User: The target is an ImmA/IrrE family metallo-endopeptidase from Ruminococcus.

Target sequence: MGTMKTAELAALQCLAYNKISELPVSLTTIARNSSVKIIKNSDANELQPDESGISLLIGTEYFIVYDDTQSKGRCRFTIAHELGHIFLGHLLIDSKGARTFDTSRPQIEQEADVFASRLLSPTCVLLGLGLKTPAQISKFCEISYTVSKIRCYQMQSIYKRNEYTMCDLEREVYGNFKEFIDKNKTRSVK

Starting minibinder: DFDDLFDKELSEELAKLKKGFKKEIEKAAESSASSSNYIVILFEMVKLFRKFKKDVKKKIKDFDSEEVKEAIRKALREFVQEFIAELLERFA

This is the structural model for those sequences.
Amino acid sequence: MGTMKTAELAALQCLAYNKISELPVSLTTIARNSSVKIIKNSDANELQPDESGISLLIGTEYFIVYDDTQSKGRCRFTIAHELGHIFLGHLLIDSKGARTFDTSRPQIEQEADVFASRLLSPTCVLLGLGLKTPAQISKFCEISYTVSKIRCYQMQSIYKRNEYTMCDLEREVYGNFKEFIDKNKTRSVK
Amino acid sequence: DFDDLFDKELSEELAKLKKGFKKEIEKAAESSASSSNYIVILFEMVKLFRKFKKDVKKKIKDFDSEEVKEAIRKALREFVQEFIAELLERFA
Repeated sequence: MGTMKTAELAALQCLAYNKISELPVSLTTIARNSSVKIIKNSDANELQPDESGISLLIGTEYFIVYDDTQSKGRCRFTIAHELGHIFLGHLLIDSKGARTFDTSRPQIEQEADVFASRLLSPTCVLLGLGLKTPAQISKFCEISYTVSKIRCYQMQSIYKRNEYTMCDLEREVYGNFKEFIDKNKTRSVK
Repeated sequence: DFDDLFDKELSEELAKLKKGFKKEIEKAAESSASSSNYIVILFEMVKLFRKFKKDVKKKIKDFDSEEVKEAIRKALREFVQEFIAELLERFA
């Protein structure tokens, strides 16, 4: 199994476990259910100038500090990225996050980005809603337009293949979102 | 080269520690009423990971090379990533 597929499965596990049923995905629900403490950097003053966020494992407790001066969409992606480090086990060896990842940092950061992307804009939900433009994705998922453009390009590839098959886990996630999808499906708005 | 830094005895001891760690995780997972869930298992095993890291550090504490220590950290990270992938596949 590739590491990027692993990150996607971890995001789906997170959505299923927390019974997330609507977009935008509630990061406060996930953090609360997982006993992860999310702290604004304006309160913690912990981030270095080049850091948008950090995740920490102290003892048995998980913490996220994020740069709360960013836009809402960027804050949401930052928090989801740091949740990725937690749910992918990155902090089990390197408990102070990115500051200790060394030469493996590019791969670990990419995994966390994939986790964040799939957590905030799950493929099965985007497909069910029929979202095909960056503006639609940005609006429903409350993520930046820049991230939404990337997601849109990824979805175009999936739409072209016309061969999307859901595993049991993804079907569970889809089932949790089904009421939201049926209510908001773009084809019905016409 | 990273592989050139390990002798066969150290490699065999690390393999034993990895195998013992996997057995301890499976035991912990079996004792939980919700042991079939990835998220629960991941969070329950934090203490076991801390113990595993301590055991590895004891085996390599006499090495005075930062290159060897960094090679061990990379090997441990790869081991954990492989274990996490196996666990996620089991529950997919």

Model: All the structures here, and the effect of each sequence change, are inferred from computer predictions rather than measured.

User: The first mutant is I39M. In the binder's second helix, I39 rests against the target's Y17 and F87. What does methionine do there?

Model: Computed binding is about the same, so the starting design remains the parent, the one on which substitutions are made. M39 keeps the target's F87 and trades Y17 for S34, Y62 and I86. One hydrophobic fit seems to replace another of similar value.

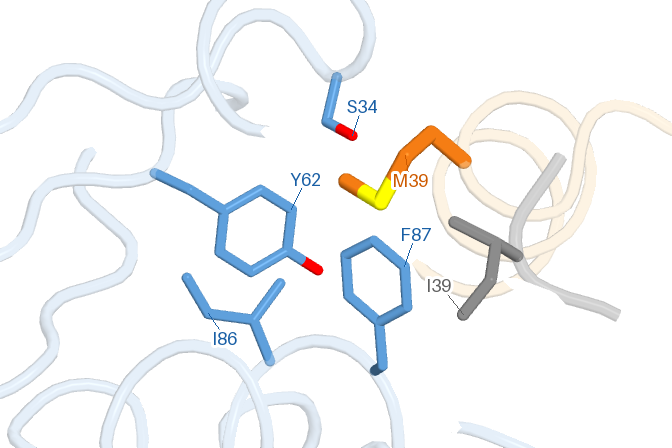
I39M with the target's S34, Y62, I86 and F87 in blue, the old side chain in gray and the new one in orange. In every panel, a dashed line is a polar contact in that particular model; some don't hold up in repeat predictions, and the text doesn't count them.

User: What about L76A, in the third helix? The leucine lies against the target's I93.

Model: This mutant underperforms by a wide margin in silico and is dropped. A76 has no stable contact with the target. The binder's K53 also loses its hydrogen bond to the target's L92 backbone, and the binder's R73 its salt bridge to D94. The leucine probably supports this whole patch in a way a methyl group cannot.

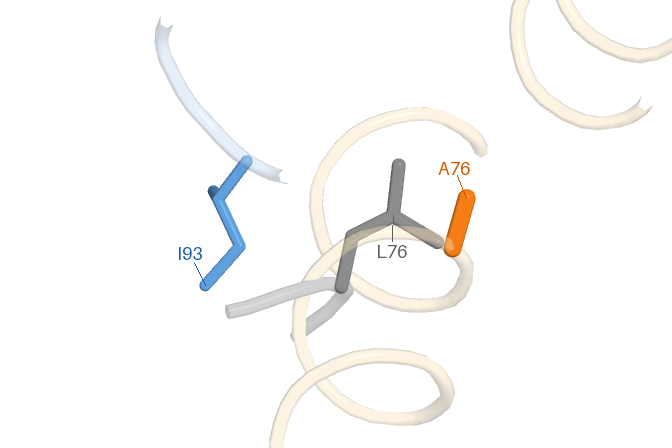
Position 76 in L76A, beside the target's I93.

User: The binder's Y38, in the second helix, touches the target's Q13 and hydrogen-bonds to the backbone of its F87. How does Y38H fare?

Model: Computed binding goes down, and tyrosine stays. H38 preserves both interactions, so its own contacts do not explain the drop. Nearby, the binder's I39 loses the target's Y17 and the binder's V46 loses Y62, suggesting that the smaller ring seats the helix a little differently.

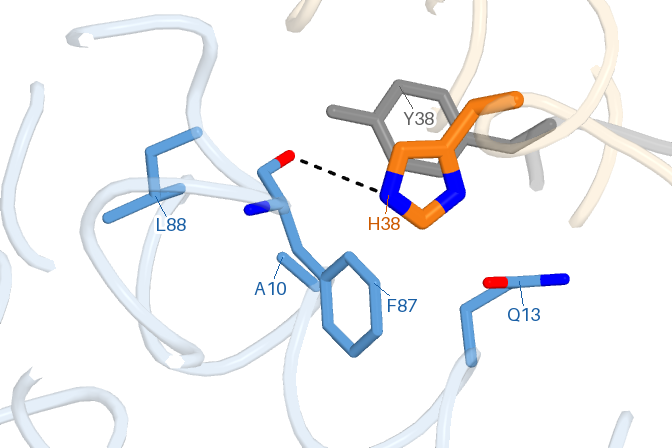
Y38H among the target's A10, Q13, F87 and L88.

User: And L88H? The binder's L88, in the third helix, nestles against the target's T6, L9, A10 and Q13.

Model: The mutant is far less likely to bind, by the model, and is set aside. The prediction cannot place it on the target with confidence, so no new contacts can be described. Leucine covers a largely nonpolar helical surface, where a flat, polar histidine ring would probably be costly to bury.

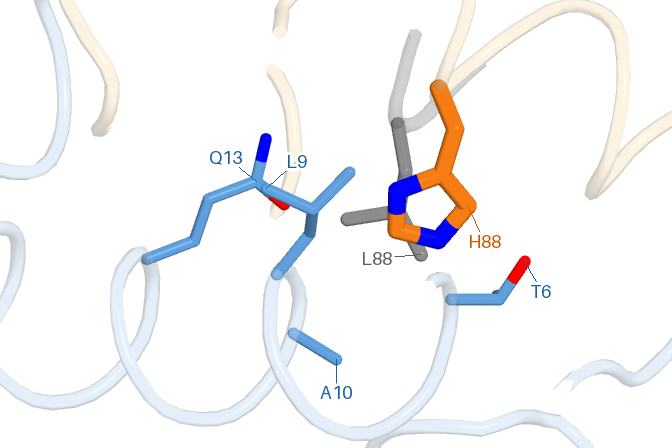
The L88H site with the target's T6, L9, A10 and Q13.

User: The binder's R50, in the second helix, only grazes the target's loop at G59 and T60. What happens with R50D?

Model: There is no real change in silico, and the parent stands. D50 rests against the target's T60. Since reversing the charge makes so little difference, the arginine's positive charge is probably contributing little.

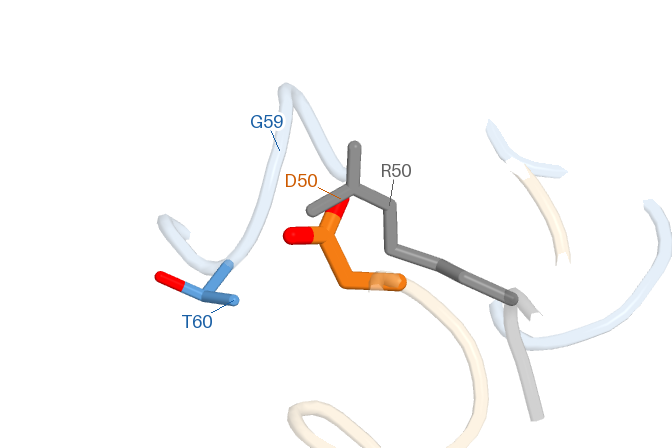
R50D next to the target's G59 and T60.

User: How does R50Q compare, replacing that same arginine near the target's G59 and T60?

Model: It outperforms the parent in silico and becomes the new parent. Q50 forms a hydrogen bond to the backbone of the target's G59. A neutral amide can both donate and accept hydrogen bonds, and glutamine may have the reach to make one that neither the longer arginine nor the shorter aspartate provides.

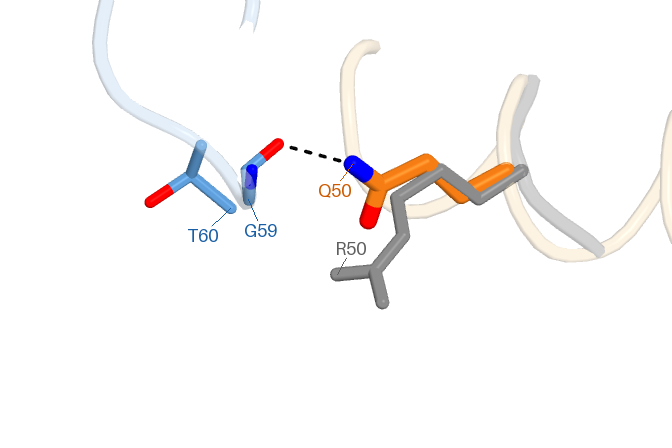
R50Q by the target loop bearing G59 and T60.

User: With Q50 in place, consider V80D. This valine in the binder's third helix sits against the target's I93.

Model: Computed binding falls sharply, so valine is kept. No reliable arrangement of the complex emerges. The likely problem is a charge pressed against a hydrophobic side chain: aspartate would have to shed water, and isoleucine offers no polar partner in return.

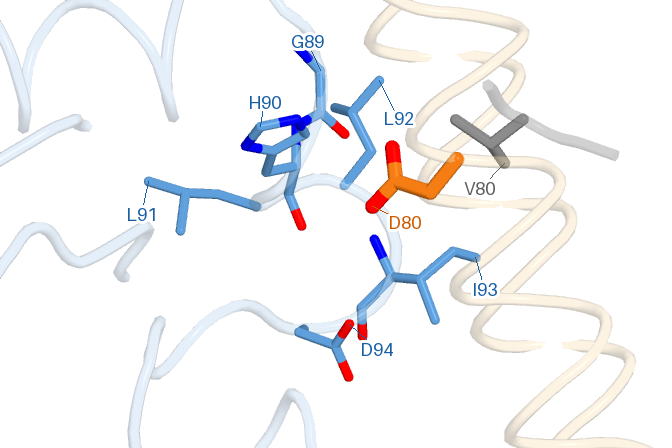
V80D, overlaid on the parent's pose, with the target's stretch from G89 to D94.

User: Near the end of the third helix, the binder's F91 hydrogen-bonds through its backbone to the target's Q13. What does F91M do?

Model: The substitution is computed to be unfavorable and is not adopted. M91 lies against the target's Q13 in place of that bond. Contacts in the second helix shift too, with the binder's F43 losing the target's S34 and F87. The phenyl ring may help position the binder's helices, though that is only an inference.

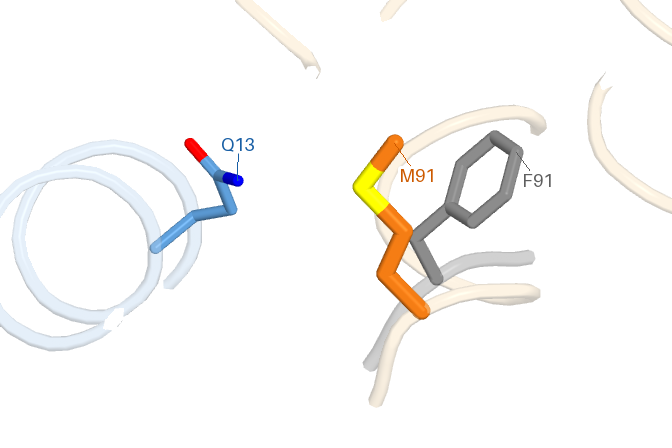
F91M alongside the target's Q13.

User: In the current parent, the binder's I39 touches the target's Q13, Y17 and F87. What about I39K?

Model: By the model, this mutant is less likely to bind, and I39 stays. K39 exchanges those partners for the target's S34, while the binder's F91 loses its bond to Q13. Methionine is tolerated here, so length alone is an unlikely culprit. The charged tip probably suits this aromatic patch poorly.

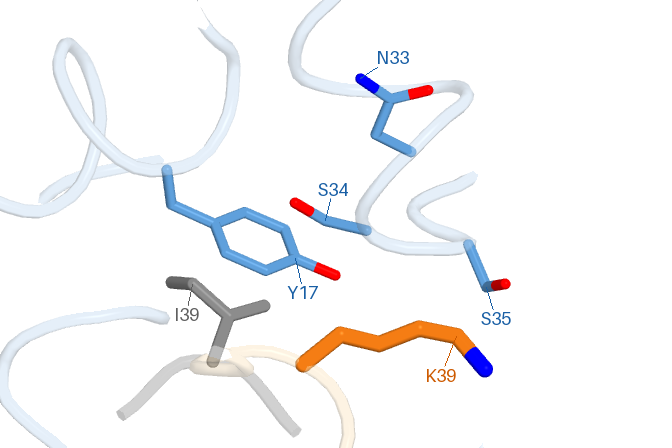
I39K with the target's Y17, N33, S34 and S35, the parent overlaid on the mutant's pose.

User: One helical turn along, the binder's L42 leans on the target's F87. How does L42G do?

Model: It underperforms in silico, leaving the parent unchanged. G42 makes no lasting target contact, and the neighboring F43 loses the target's S34 and F87. Glycine removes hydrophobic surface and also tends to destabilize helices, and either effect could be responsible.

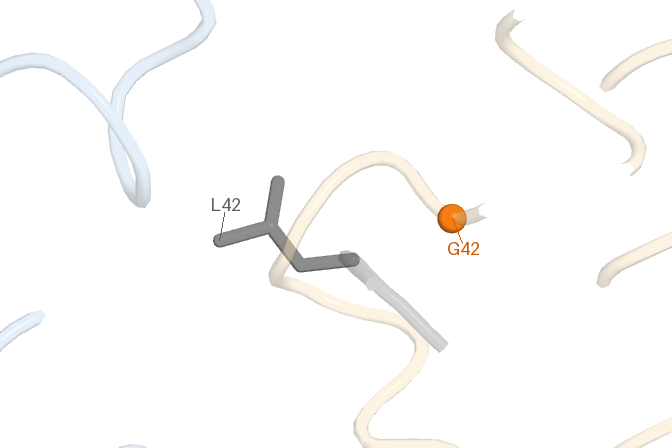
L42G, with the parent overlaid on the mutant's pose and no target residue near enough to draw.

User: F91Y adds a hydroxyl to the binder residue whose backbone bonds to the target's Q13. What is the result?

Model: Predicted binding goes down, so phenylalanine is retained. Y91 only brushes the target's L169, and the binder's A92 loses a backbone hydrogen bond with that residue. An aromatic ring is apparently not sufficient, and the added hydroxyl may disturb how the helix end settles.

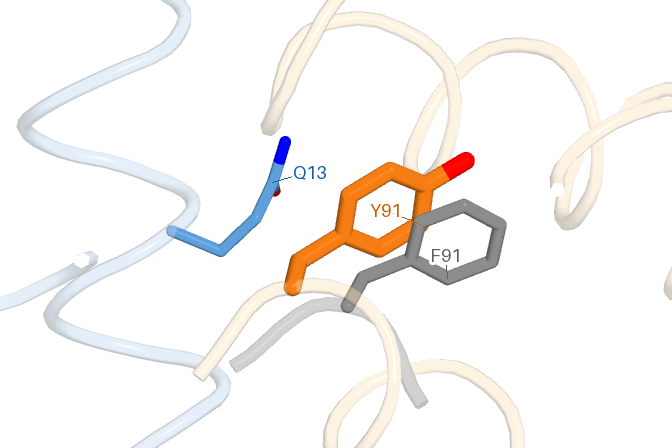
The F91Y site and the target's Q13.

User: The binder's F43, in the second helix, contacts the target's S34, Y62, I86 and F87. What comes of F43L?

Model: The model rates it less likely to bind, and it is not carried forward. L43 still reaches the target's S34 and Y62, but no longer I86 or F87. Leucine is hydrophobic too, yet it appears too small to span the site as the phenyl ring does.

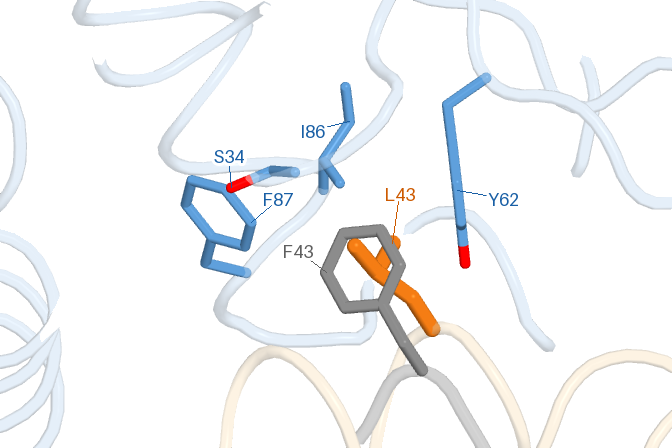
F43L surrounded by the target's S34, Y62, I86 and F87.

User: What if the binder's F91, with its backbone bond to the target's Q13, becomes small and polar, as in F91S?

Model: That is computed to be unfavorable, and F91 remains. S91 does hydrogen-bond to the target's Q13, so a bond to that residue is not enough. Methionine, tyrosine and serine all fall short, which suggests that phenylalanine's particular shape and nonpolar character matter. Its direct contacts do not show why.

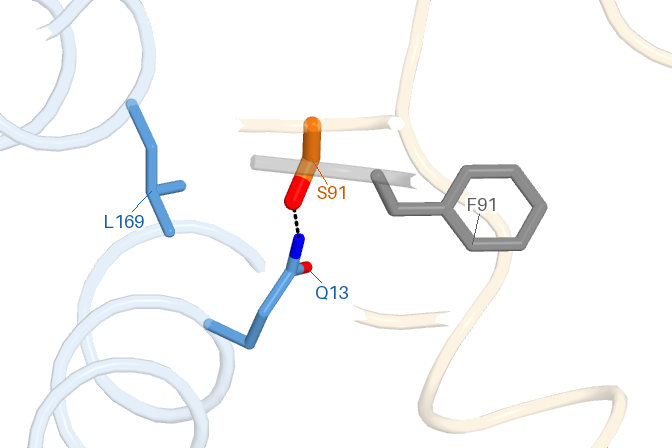
F91S near the target's Q13 and L169.

User: The binder's V40, in the second helix, touches the target's Y17. What does V40Y change?

Model: Computed binding holds roughly level, so the parent keeps valine. Y40 has no consistent contact with the target, while the binder's V46 picks up the target's L92 and the binder's R73 picks up I93. Position 40 probably lies at the rim, where a large ring can be accommodated without adding anything.

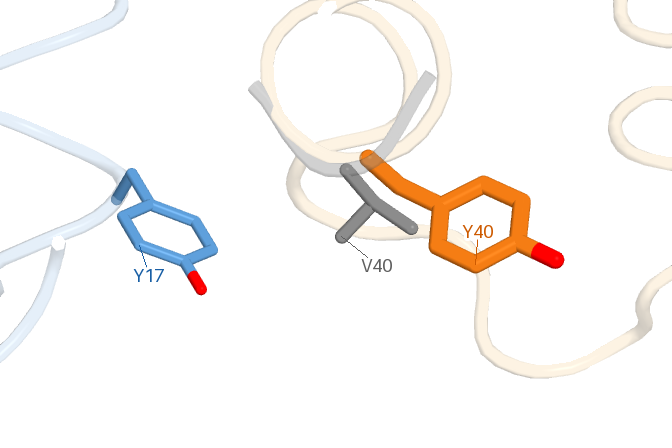
V40Y and the target's Y17.

User: How about E89D? This glutamate in the binder's third helix lies against the target's M1.

Model: The mutant underperforms the parent in silico and is left behind. D89 still touches the target's M1 and carries the same charge, so the local contact offers no clear explanation. Aspartate is less suited to helices than glutamate, which might unsettle this end of the binder.

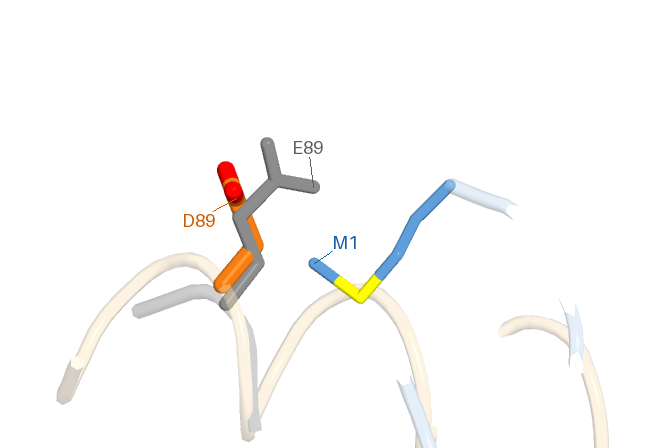
E89D beside the target's M1.

User: I39V shortens the binder side chain that meets the target's Q13, Y17 and F87. How does it compare?

Model: It is about as likely to bind as the parent, by the model, and isoleucine stays. V39 keeps the same partners. With valine and methionine tolerated and lysine unfavorable, this position seems to need nonpolar character more than an exact size.

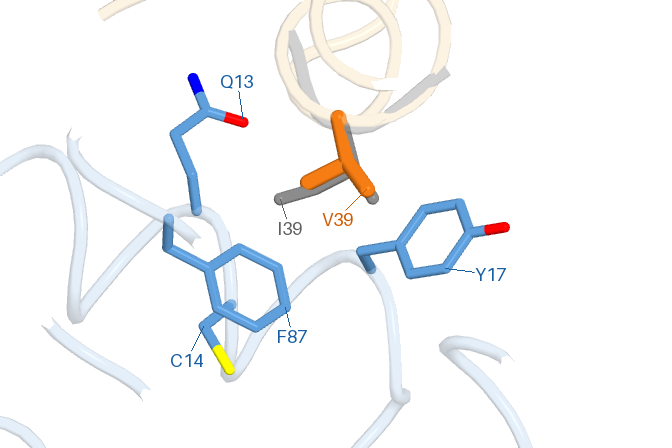
I39V with the target's Q13, C14, Y17 and F87.

User: The binder's R77, in the third helix, forms salt bridges with the target's D94 and D102, hydrogen-bonds to its T100 backbone and touches its S104. What does R77A do?

Model: Computed binding goes up, and this mutant becomes the parent. A77 gives up those interactions and only skims the target's I93 and R105. Elsewhere, the binder's V46 and F83 gain contact with the target's L92, and the binder's V80 with G89, although the binder's L76 loses I93. Exposed salt bridges often yield little because water competes for the charges, and removing the long arginine may let the helices settle against this loop.

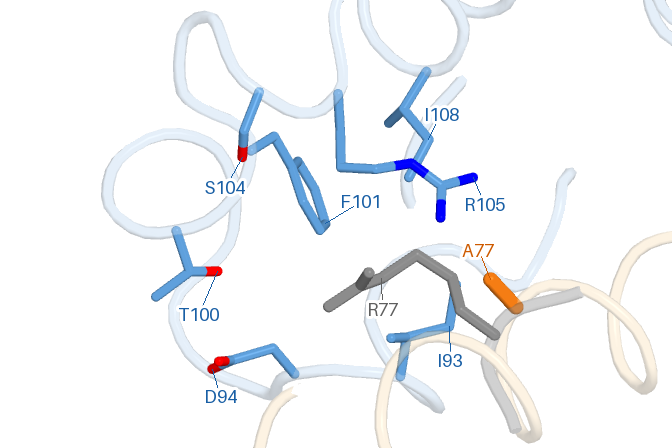
R77A amid the target's I93, D94, T100, F101, S104, R105 and I108.

User: Which design is best overall, and what does this target want from a binder?

Model: The best carries R50Q and R77A. It outperforms the starting design in silico, and its interface is predicted with confidence.

Final sequence: DFDDLFDKELSEELAKLKKGFKKEIEKAAESSASSSNYIVILFEMVKLFQKFKKDVKKKIKDFDSEEVKEAIRKALAEFVQEFIAELLERFA

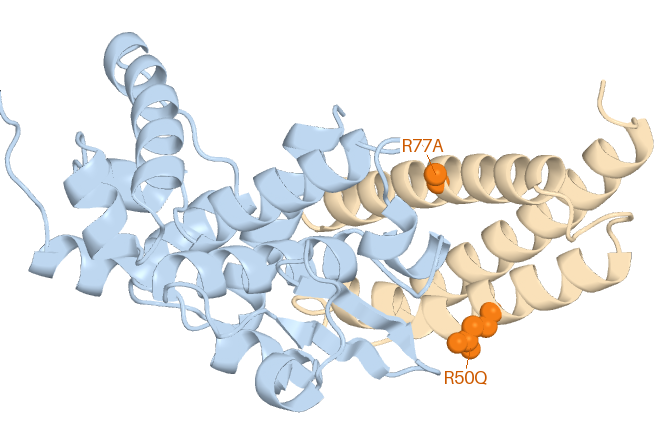
The whole final complex, with the target in pale blue, the binder in pale orange and the substituted side chains Q50 and A77 as orange spheres.

The predictions favor a largely hydrophobic face built from the binder's second and third helices. Around the target's F87, they favor tyrosine over histidine at binder position 38, a nonpolar side chain at 39, leucine over glycine at 42, and a phenyl ring at 43 that also reaches the target's Y62 and I86. In the third helix, the most sensitive positions tested are L76 and V80, near the target's I93, and L88, against its T6, L9 and A10. L76 loses its direct contact in the final design, and alanine there is tested only in the starting one.

At the edges, the predictions favor glutamine at binder position 50, bonding to the target's G59 backbone, and alanine over arginine at 77. They also prefer the binder's original E89 and F91, for less clear reasons, while position 40 appears permissive.

By the model, the things to avoid are charged or polar groups on the hydrophobic patches, as with the binder's K39, D80 and H88, and shrinking the nonpolar side chains at 42, 43 and 76. A salt bridge or hydrogen bond does not by itself guarantee better predicted binding.